Client: What surface of the target does this minibinder cover?

Consultant: The target is an ArsR family transcriptional regulator from Cardiobacteriaceae. The 77-residue binder lays two helices across a largely hydrophobic helical patch, bordered by acidic side chains, strands and loops. Nothing here comes from an assay: the structures and all effects on binding are computed predictions.

Client: Here is the target sequence: MMQDAVRAYRRRAILSLLEYDSDYRLSLDMLDLCLEQTGQNITYDQLQTEIAWLEEQGYISRSHPSPNLTMVTLTDRGLEIARGKARAHGIRDLRPSELRDIEARR

And the starting binder: NPKEELREFKRQKKDGLRKIRKLVKRPETKEEKKVMIRDARFLIKLHRLNYPKFSPEMRIVFDKFVKKVEKELKKLQ

Backbone model:
Amino acid sequence: MMQDAVRAYRRRAILSLLEYDSDYRLSLDMLDLCLEQTGQNITYDQLQTEIAWLEEQGYISRSHPSPNLTMVTLTDRGLEIARGKARAHGIRDLRPSELRDIEARR
Amino acid sequence: NPKEELREFKRQKKDGLRKIRKLVKRPETKEEKKVMIRDARFLIKLHRLNYPKFSPEMRIVFDKFVKKVEKELKKLQ
């Protein structure tokens, strides 16, 4: 409960990283590293919890091209949320500056 | 405080390189190696988004980080 805001920020950070990728997907290991390198203080277990939540909502999907590799990909719905086309309960809203940055890259 | 910011940036890049060195040892198949390479290129792309905002000293640290990451990726090719 007291961690709801922290989880909402983490979920937004995950979607934003995936949206920035040209194929809208990253390995779970690289997603973990990128979150750390951008200042998100998240453990691997916490990341997996948020990934499971996002998948349950239909915003991402996981695939396992090999036993040692988990890929995380935005769904069509996840991409809409990542770009601010729709809002989602449990995910931090995009700030106006973030929306402008997304549109400027397109 | 700029000196404190630079110190933290250096620590962050050092930790990131350590993790990349561990991650480049995990791929066993050609497909796993391709994913590692594309993911590492994404990491560099992500940092370049903020490059204009880096101080000159931070840019030097980042440029060295990129060179070291690229050196690690050559081990996969």
């Amino acid at each position: 409960m007291m961690q709801d805001a922290v989880r909402a920020y983490r979920r937004r950070a995950i979607l934003s990283l995936l949206e920035y990728d040209s194929d809208y997907r990253l390995s779970l290991d690289m997603l973990d590293l990128c979150l750390e390198q951008t200042g998100q203080n998240i453990t691997y277990d916490q990341l997996q919890t948020e990934i499971a939540w996002l998948e349950e909502q239909g915003y991402i999907s996981r695939s396992h091209p090999s036993p040692n590799l988990t890929m995380v990909t935005l769904t069509d719905r996840g991409l809409e949320i990542a770009r601010g086309k729709a809002r989602a309960h449990g995910i931090r809203d995009l700030r106006p500056s973030e929306l402008r940055d997304i549109e400027a890259r397109r | 405080n700029p000196k404190e910011e630079l110190r933290e940036f250096k620590r962050q890049k050092k930790d990131g390189l350590r993790k990349i060195r561990k991650l480049v040892k995990r791929p066993e198949t050609k497909e796993e190696k391709k994913v590692m390479i594309r993911d590492a290129r994404f990491l560099i792309k992500l940092h370049r988004l903020n490059y204009p905002k880096f101080s000159p000293e931070m840019r030097i640290v980042f440029d060295k980080f990129v060179k070291k990451v690229e050196k690690e990726l050559k081990k996969l090719q």

Each candidate makes swaps in the baseline, the best binder so far. Should I prioritize Asp39Tyr when choosing which binders to make?

Consultant: No, deprioritize it; predicted binding falls sharply. Asp39, on binder helix 2, hydrogen bonds to the side chain and backbone of target Ser27. Tyrosine reaches target Leu26, Met71 and the Arg25 backbone but gives up those bonds, suggesting that extra bulk cannot replace a close polar fit.

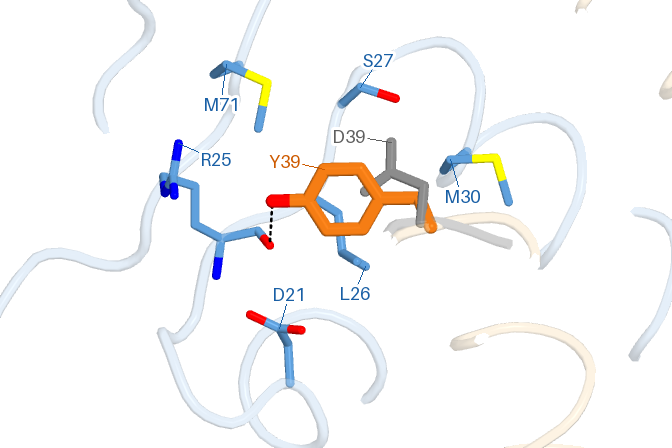
Asp39Tyr, with the old side chain gray, the new one orange, and target residues including Arg25, Ser27 and Met71 blue. In every panel, a dashed line is a polar contact in that particular model; a bond that most other predictions lack is treated as absent in the text.

Client: True or false: Ile20Arg changes binding very little.

Consultant: False; predicted binding deteriorates. On helix 1, arginine keeps isoleucine's contact with target Leu33 and adds a salt bridge to target Glu36. However, the binder loses hydrogen bonds to target Gln37 and its other salt bridges rearrange, which may outweigh the gain.

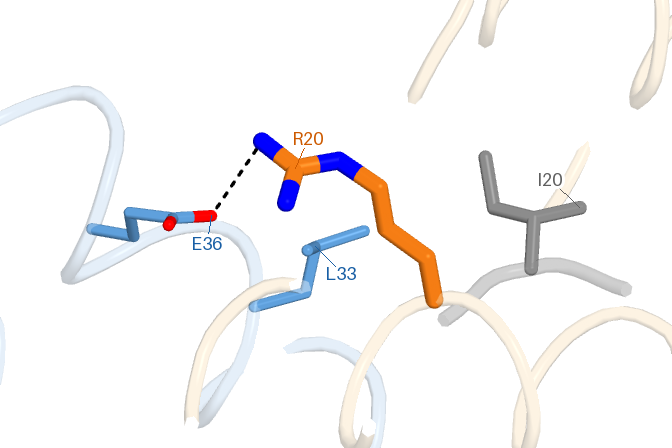
Ile20Arg beside target Leu33 and Glu36.

Client: Is the Gly16Ala candidate a stronger binder than the baseline?

Consultant: Yes, it is predicted to be stronger, and it becomes the baseline. Glycine only grazes target Leu33 and Gln37, and alanine makes no lasting contact. Alanine favors helices more than glycine does, so it may steady helix 1. Binder Leu43 also gains contact with target Met30, though contacts with target Gln37 are lost.

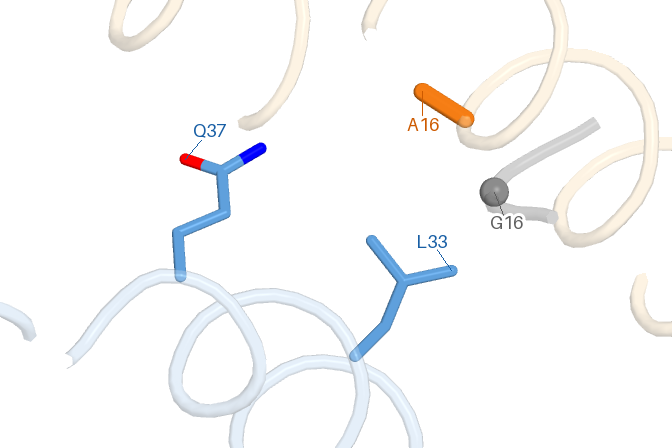
Gly16Ala near target Leu33 and Gln37.

Client: Does Gln12Met with His47Leu enhance binding?

Consultant: No, it greatly reduces predicted binding. Binder Gln12, on helix 1, brushes target Gln37, while His47, on helix 2, hydrogen bonds to it. Neither replacement holds a contact here. Losing that bond may matter, but the swaps cannot be judged separately.

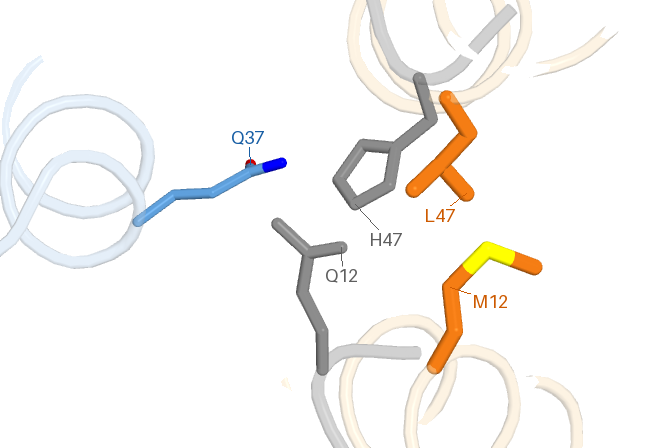
Gln12Met and His47Leu around target Gln37.

Client: What is the expected affinity change for Leu23Phe, Phe42Tyr and Lys45Met together?

Consultant: A large predicted decrease. On helix 1, position 23 still rests against target Asp29. On helix 2, Tyr42 keeps phenylalanine's contacts and adds a hydrogen bond to the target's Leu17 backbone, while Met45 loses lysine's bond to the target's Tyr20 backbone. This candidate alone cannot assign the blame.

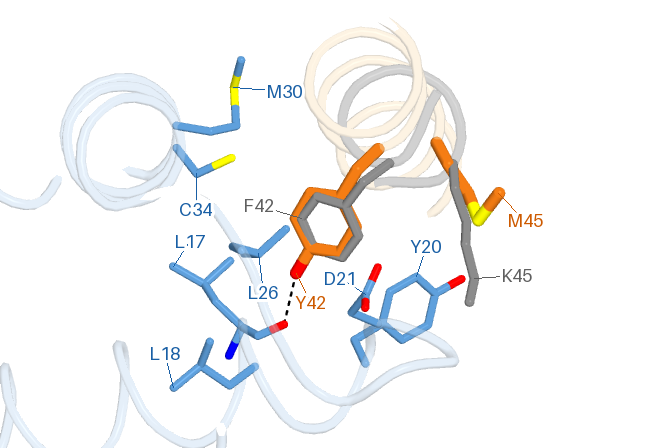
Phe42Tyr and Lys45Met with target Leu17, Tyr20, Leu26 and Cys34.

Client: Should I prioritize Phe42Lys?

Consultant: No, deprioritize it; modelled binding falls steeply. Phenylalanine nestles among target Leu17, Tyr20, Asp21, Leu26 and Cys34. Lysine forms a salt bridge with that aspartate and bonds to the target's Arg25 backbone, but abandons the hydrophobic residues. Polar contacts apparently cannot compensate for leaving them uncovered.

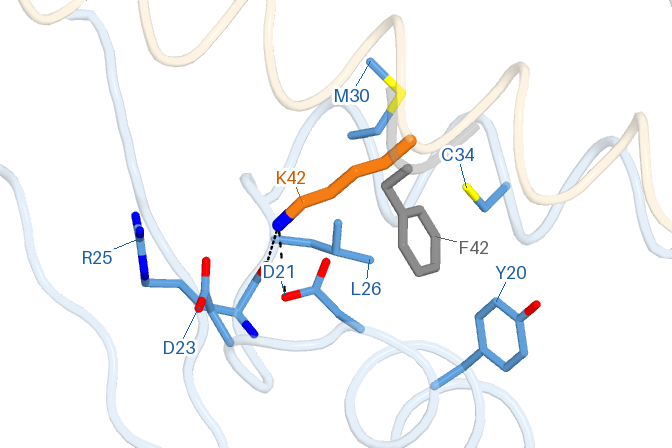
Phe42Lys among target Tyr20, Asp21, Arg25, Leu26 and Cys34.

Client: True or false: compared with the baseline, Leu23Met changes binding very little.

Consultant: True, as predicted. Methionine retains leucine's contact with target Asp29 and reaches target Met30, while binder Leu43 loses target Leu33. The exchange looks even, and the swap is not kept.

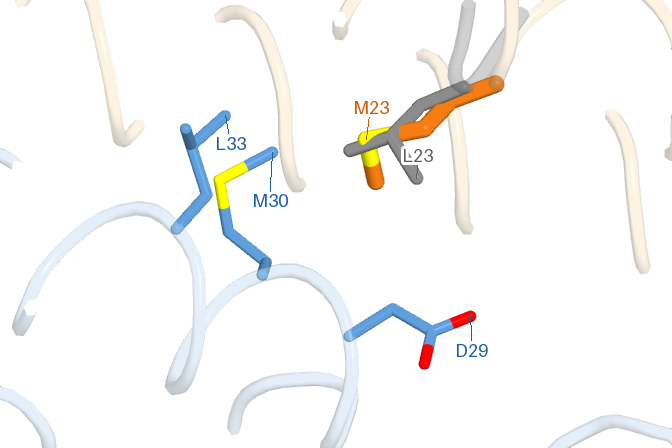
Leu23Met beside target Asp29, Met30 and Leu33.

Client: Is the Lys19Tyr candidate a stronger binder?

Consultant: No, it is predicted to be weaker. Both side chains reach from helix 1 to target Leu33, but tyrosine trades the salt bridge with target Glu36 for a hydrogen bond to the target's Asp29 backbone. Lysine probably suits this spot by combining a hydrocarbon stem with a positive tip.

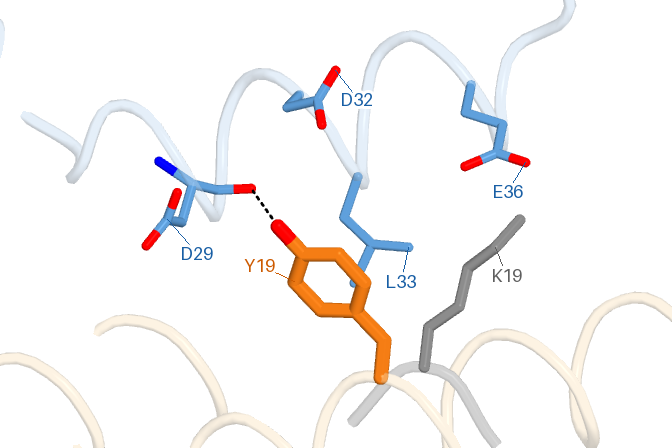
Lys19Tyr with target Asp29, Leu33 and Glu36.

Client: Does combining Gln12Met, Asp15Ile and Arg38Lys enhance binding?

Consultant: No, predicted binding is essentially unaltered, so the baseline stands. Binder Met12 settles against target Glu36 and Gln37, and Ile15, also on helix 1, removes a negative charge near that glutamate. On helix 2, Lys38 preserves arginine's salt bridges to target Asp21 and Asp23 but loses its bond to the target's Arg25 backbone. Gains and losses may cancel.

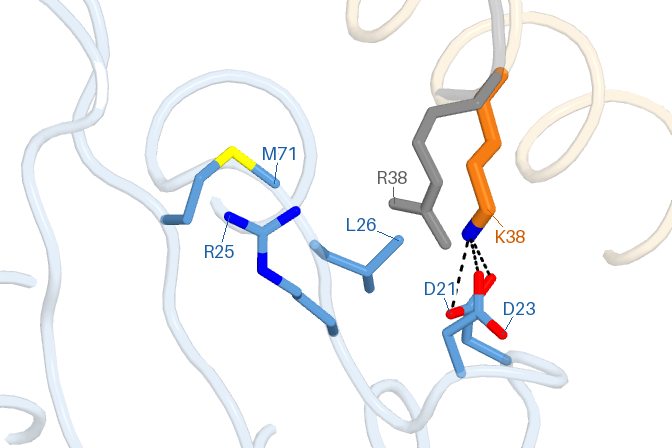
Arg38Lys near target Asp21, Asp23 and Arg25.

Client: What affinity change is expected from Asp15Arg, Glu31Leu and His47Asn?

Consultant: None to speak of is predicted, and none of them carries forward. Binder Arg15 removes the like-charge pairing with target Glu36 but hardly reaches it. Leu31, on helix 2, rests on target Pro65, which glutamate only skimmed. Binder Asn47 preserves histidine's hydrogen bond to target Gln37.

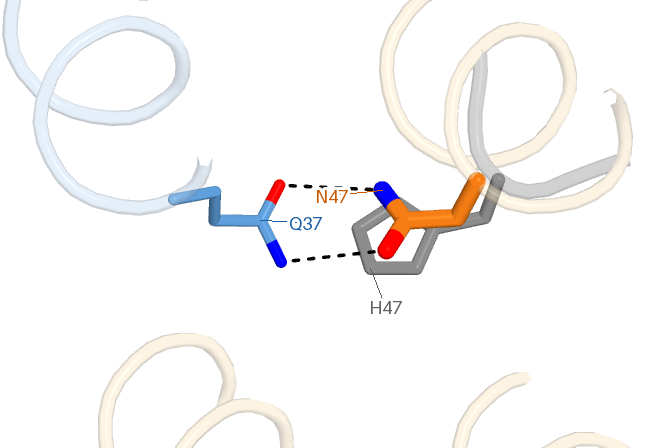
His47Asn beside target Gln37.

Client: Should Val35Leu be a priority to make?

Consultant: No; predicted binding falls a long way. Valine, on helix 2, fits against target Leu69 and Met71. Leucine keeps both and adds target Pro65, so the contacts do not explain the loss. Perhaps the larger side chain fits awkwardly.

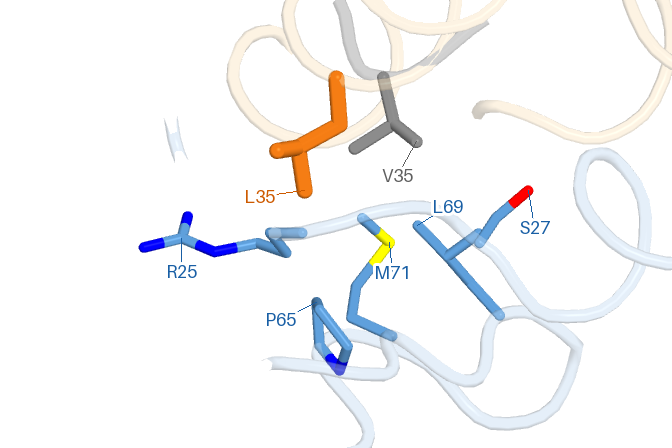
Val35Leu against target Pro65, Leu69 and Met71.

Client: True or false: Lys45Met alone changes binding very little.

Consultant: False; computed binding deteriorates badly. Methionine still lies against target Tyr20 but lacks lysine's charge and its hydrogen bond to that residue's backbone. The charge may matter near this acidic surface. This swap could also account for the earlier decrease alongside Leu23Phe and Phe42Tyr, leaving their effects unresolved.

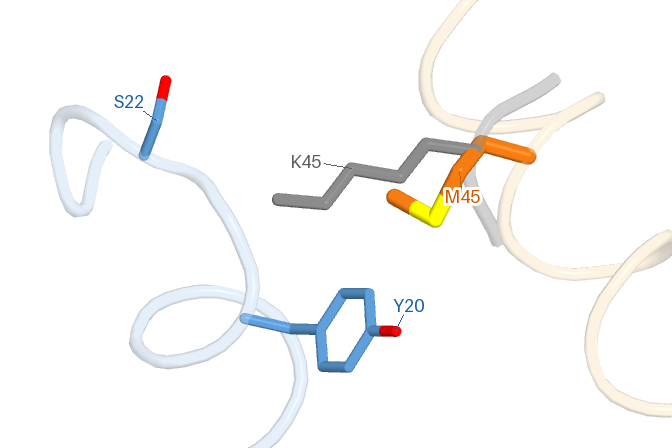
Lys45Met near target Tyr20 and Ser22.

Client: Is the candidate with Lys19Gln, Glu32Asp and Leu46Phe stronger than the baseline?

Consultant: No, it is predicted to be far weaker. Binder Gln19 loses the salt bridge to target Glu36. On helix 2, the shorter Asp32 still hydrogen bonds to target Ser66 but stops packing against it and target Leu69. Binder Phe46 adds target Thr38 to leucine's contacts with target Leu17, Tyr20 and Cys34. Lost charge, lost reach or crowding could each contribute.

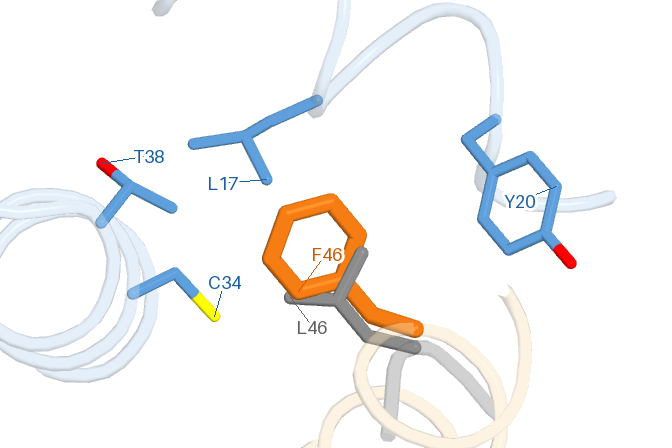
Leu46Phe among target Leu17, Tyr20, Cys34 and Thr38.

Client: Does combining Gln12Met, Leu23Met and Lys64Glu enhance binding?

Consultant: Yes, it enhances predicted binding, and all three join Ala16 in the baseline. Binder Met12 turns a glancing contact with target Gln37 into packing and a backbone hydrogen bond, and binder Lys13 and Ala16 engage that glutamine too. Binder Met23 again adds target Met30. Position 64, on helix 3, has no steady contact either way, so any effect is presumably indirect. Leu23Met alone was neutral, and no single swap can take the credit.

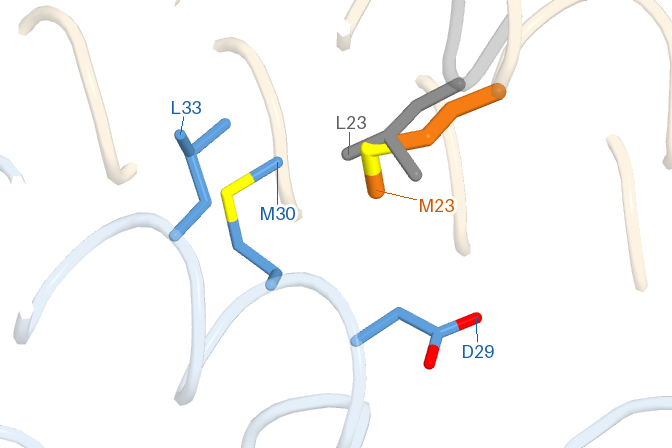
Leu23Met with target Asp29, Met30 and Leu33.

Client: What is the expected affinity change for Met12Tyr, Glu32Arg and Asp39Ser?

Consultant: A large decrease is expected. Binder Tyr12 keeps the backbone bond to target Gln37 but loses the packing. Binder Arg32 leaves target Ser66 for the backbone of target Asn68. Binder Ser39 still touches target Met30 but no longer bonds to target Ser27. That echoes Asp39Tyr, although any of these swaps could contribute.

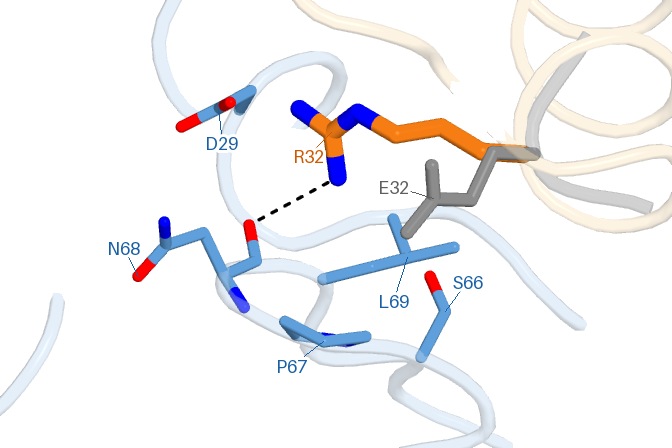
Glu32Arg near target Ser66, Asn68 and Leu69.

Client: Should I prioritize Ala16Arg with Leu49Gln?

Consultant: No, deprioritize it; predicted binding falls. Arginine adds target Leu33 to alanine's contact with target Gln37, but binder Met12 and Lys13 lose their hold on that glutamine, possibly through crowding. Gln49, on helix 2, still meets target Tyr20, though with a more polar side chain than leucine.

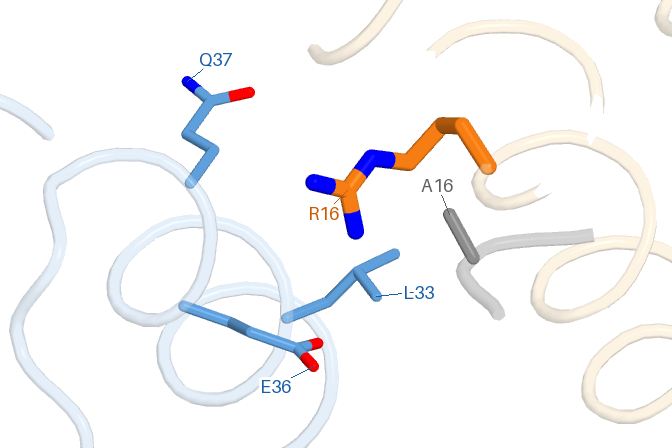
Ala16Arg beside target Leu33, Glu36 and Gln37.

Client: True or false: Pro27Ala with His47Leu changes binding very little.

Consultant: False; predicted binding improves, and both swaps enter the baseline. Position 27, in a binder loop, has no lasting target contact before or after. Leucine at 47 leans on target Gln37, as histidine does. Binder Lys19 and Leu43 regain target Leu33, while binder Lys45 loses its bond to the target's Tyr20 backbone, so that bond appears dispensable.

His47Leu also belongs to an earlier, much poorer candidate, where it replaces a histidine that hydrogen bonds to target Gln37. Here there is no such bond to lose. That difference, or a change in the loop, might explain the contrast.

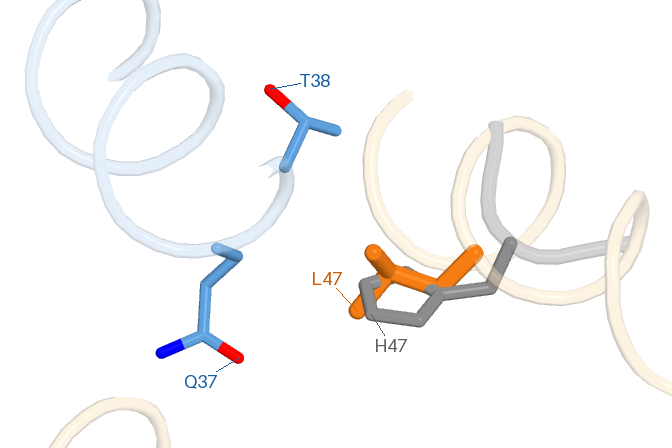
His47Leu near target Gln37 and Thr38.

Client: Which design comes out best overall?

Consultant: The one carrying Gln12Met, Gly16Ala, Leu23Met, Pro27Ala, His47Leu and Lys64Glu. It is predicted to bind far better than the starting binder, with a confidently modelled interface. Its sequence is: NPKEELREFKRMKKDALRKIRKMVKRAETKEEKKVMIRDARFLIKLLRLNYPKFSPEMRIVFDEFVKKVEKELKKLQ

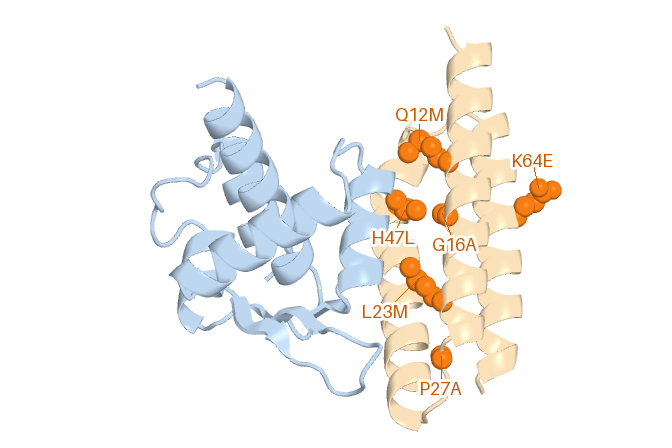
The final complex, with the target pale blue, the binder pale orange, and side chains that differ from the start as orange spheres.

Client: What does this target want from a binder?

Consultant: On binder helix 2, the predictions favor a closely fitted hydrophobic center: Phe42 and Leu46 against target Tyr20 and Cys34, and compact Val35 against target Leu69 and Met71. Around it they favor binder Asp39 bonding to target Ser27, a positive side chain at 38 facing target Asp21 and Asp23, and lysine at 45 beside target Tyr20.

On helix 1, they favor alanine at 16, isoleucine at 20 against target Leu33, and lysine at 19 paired with target Glu36. Methionines at binder positions 12 and 23, like leucine at 47, are supported only in combination with other swaps.

They disfavor lysine at binder position 42, arginine at 20, leucine at 35, methionine at 45, and tyrosine at 19 or 39. Most of those swaps create new contacts and still lower predicted binding, so weigh each added contact against what it displaces.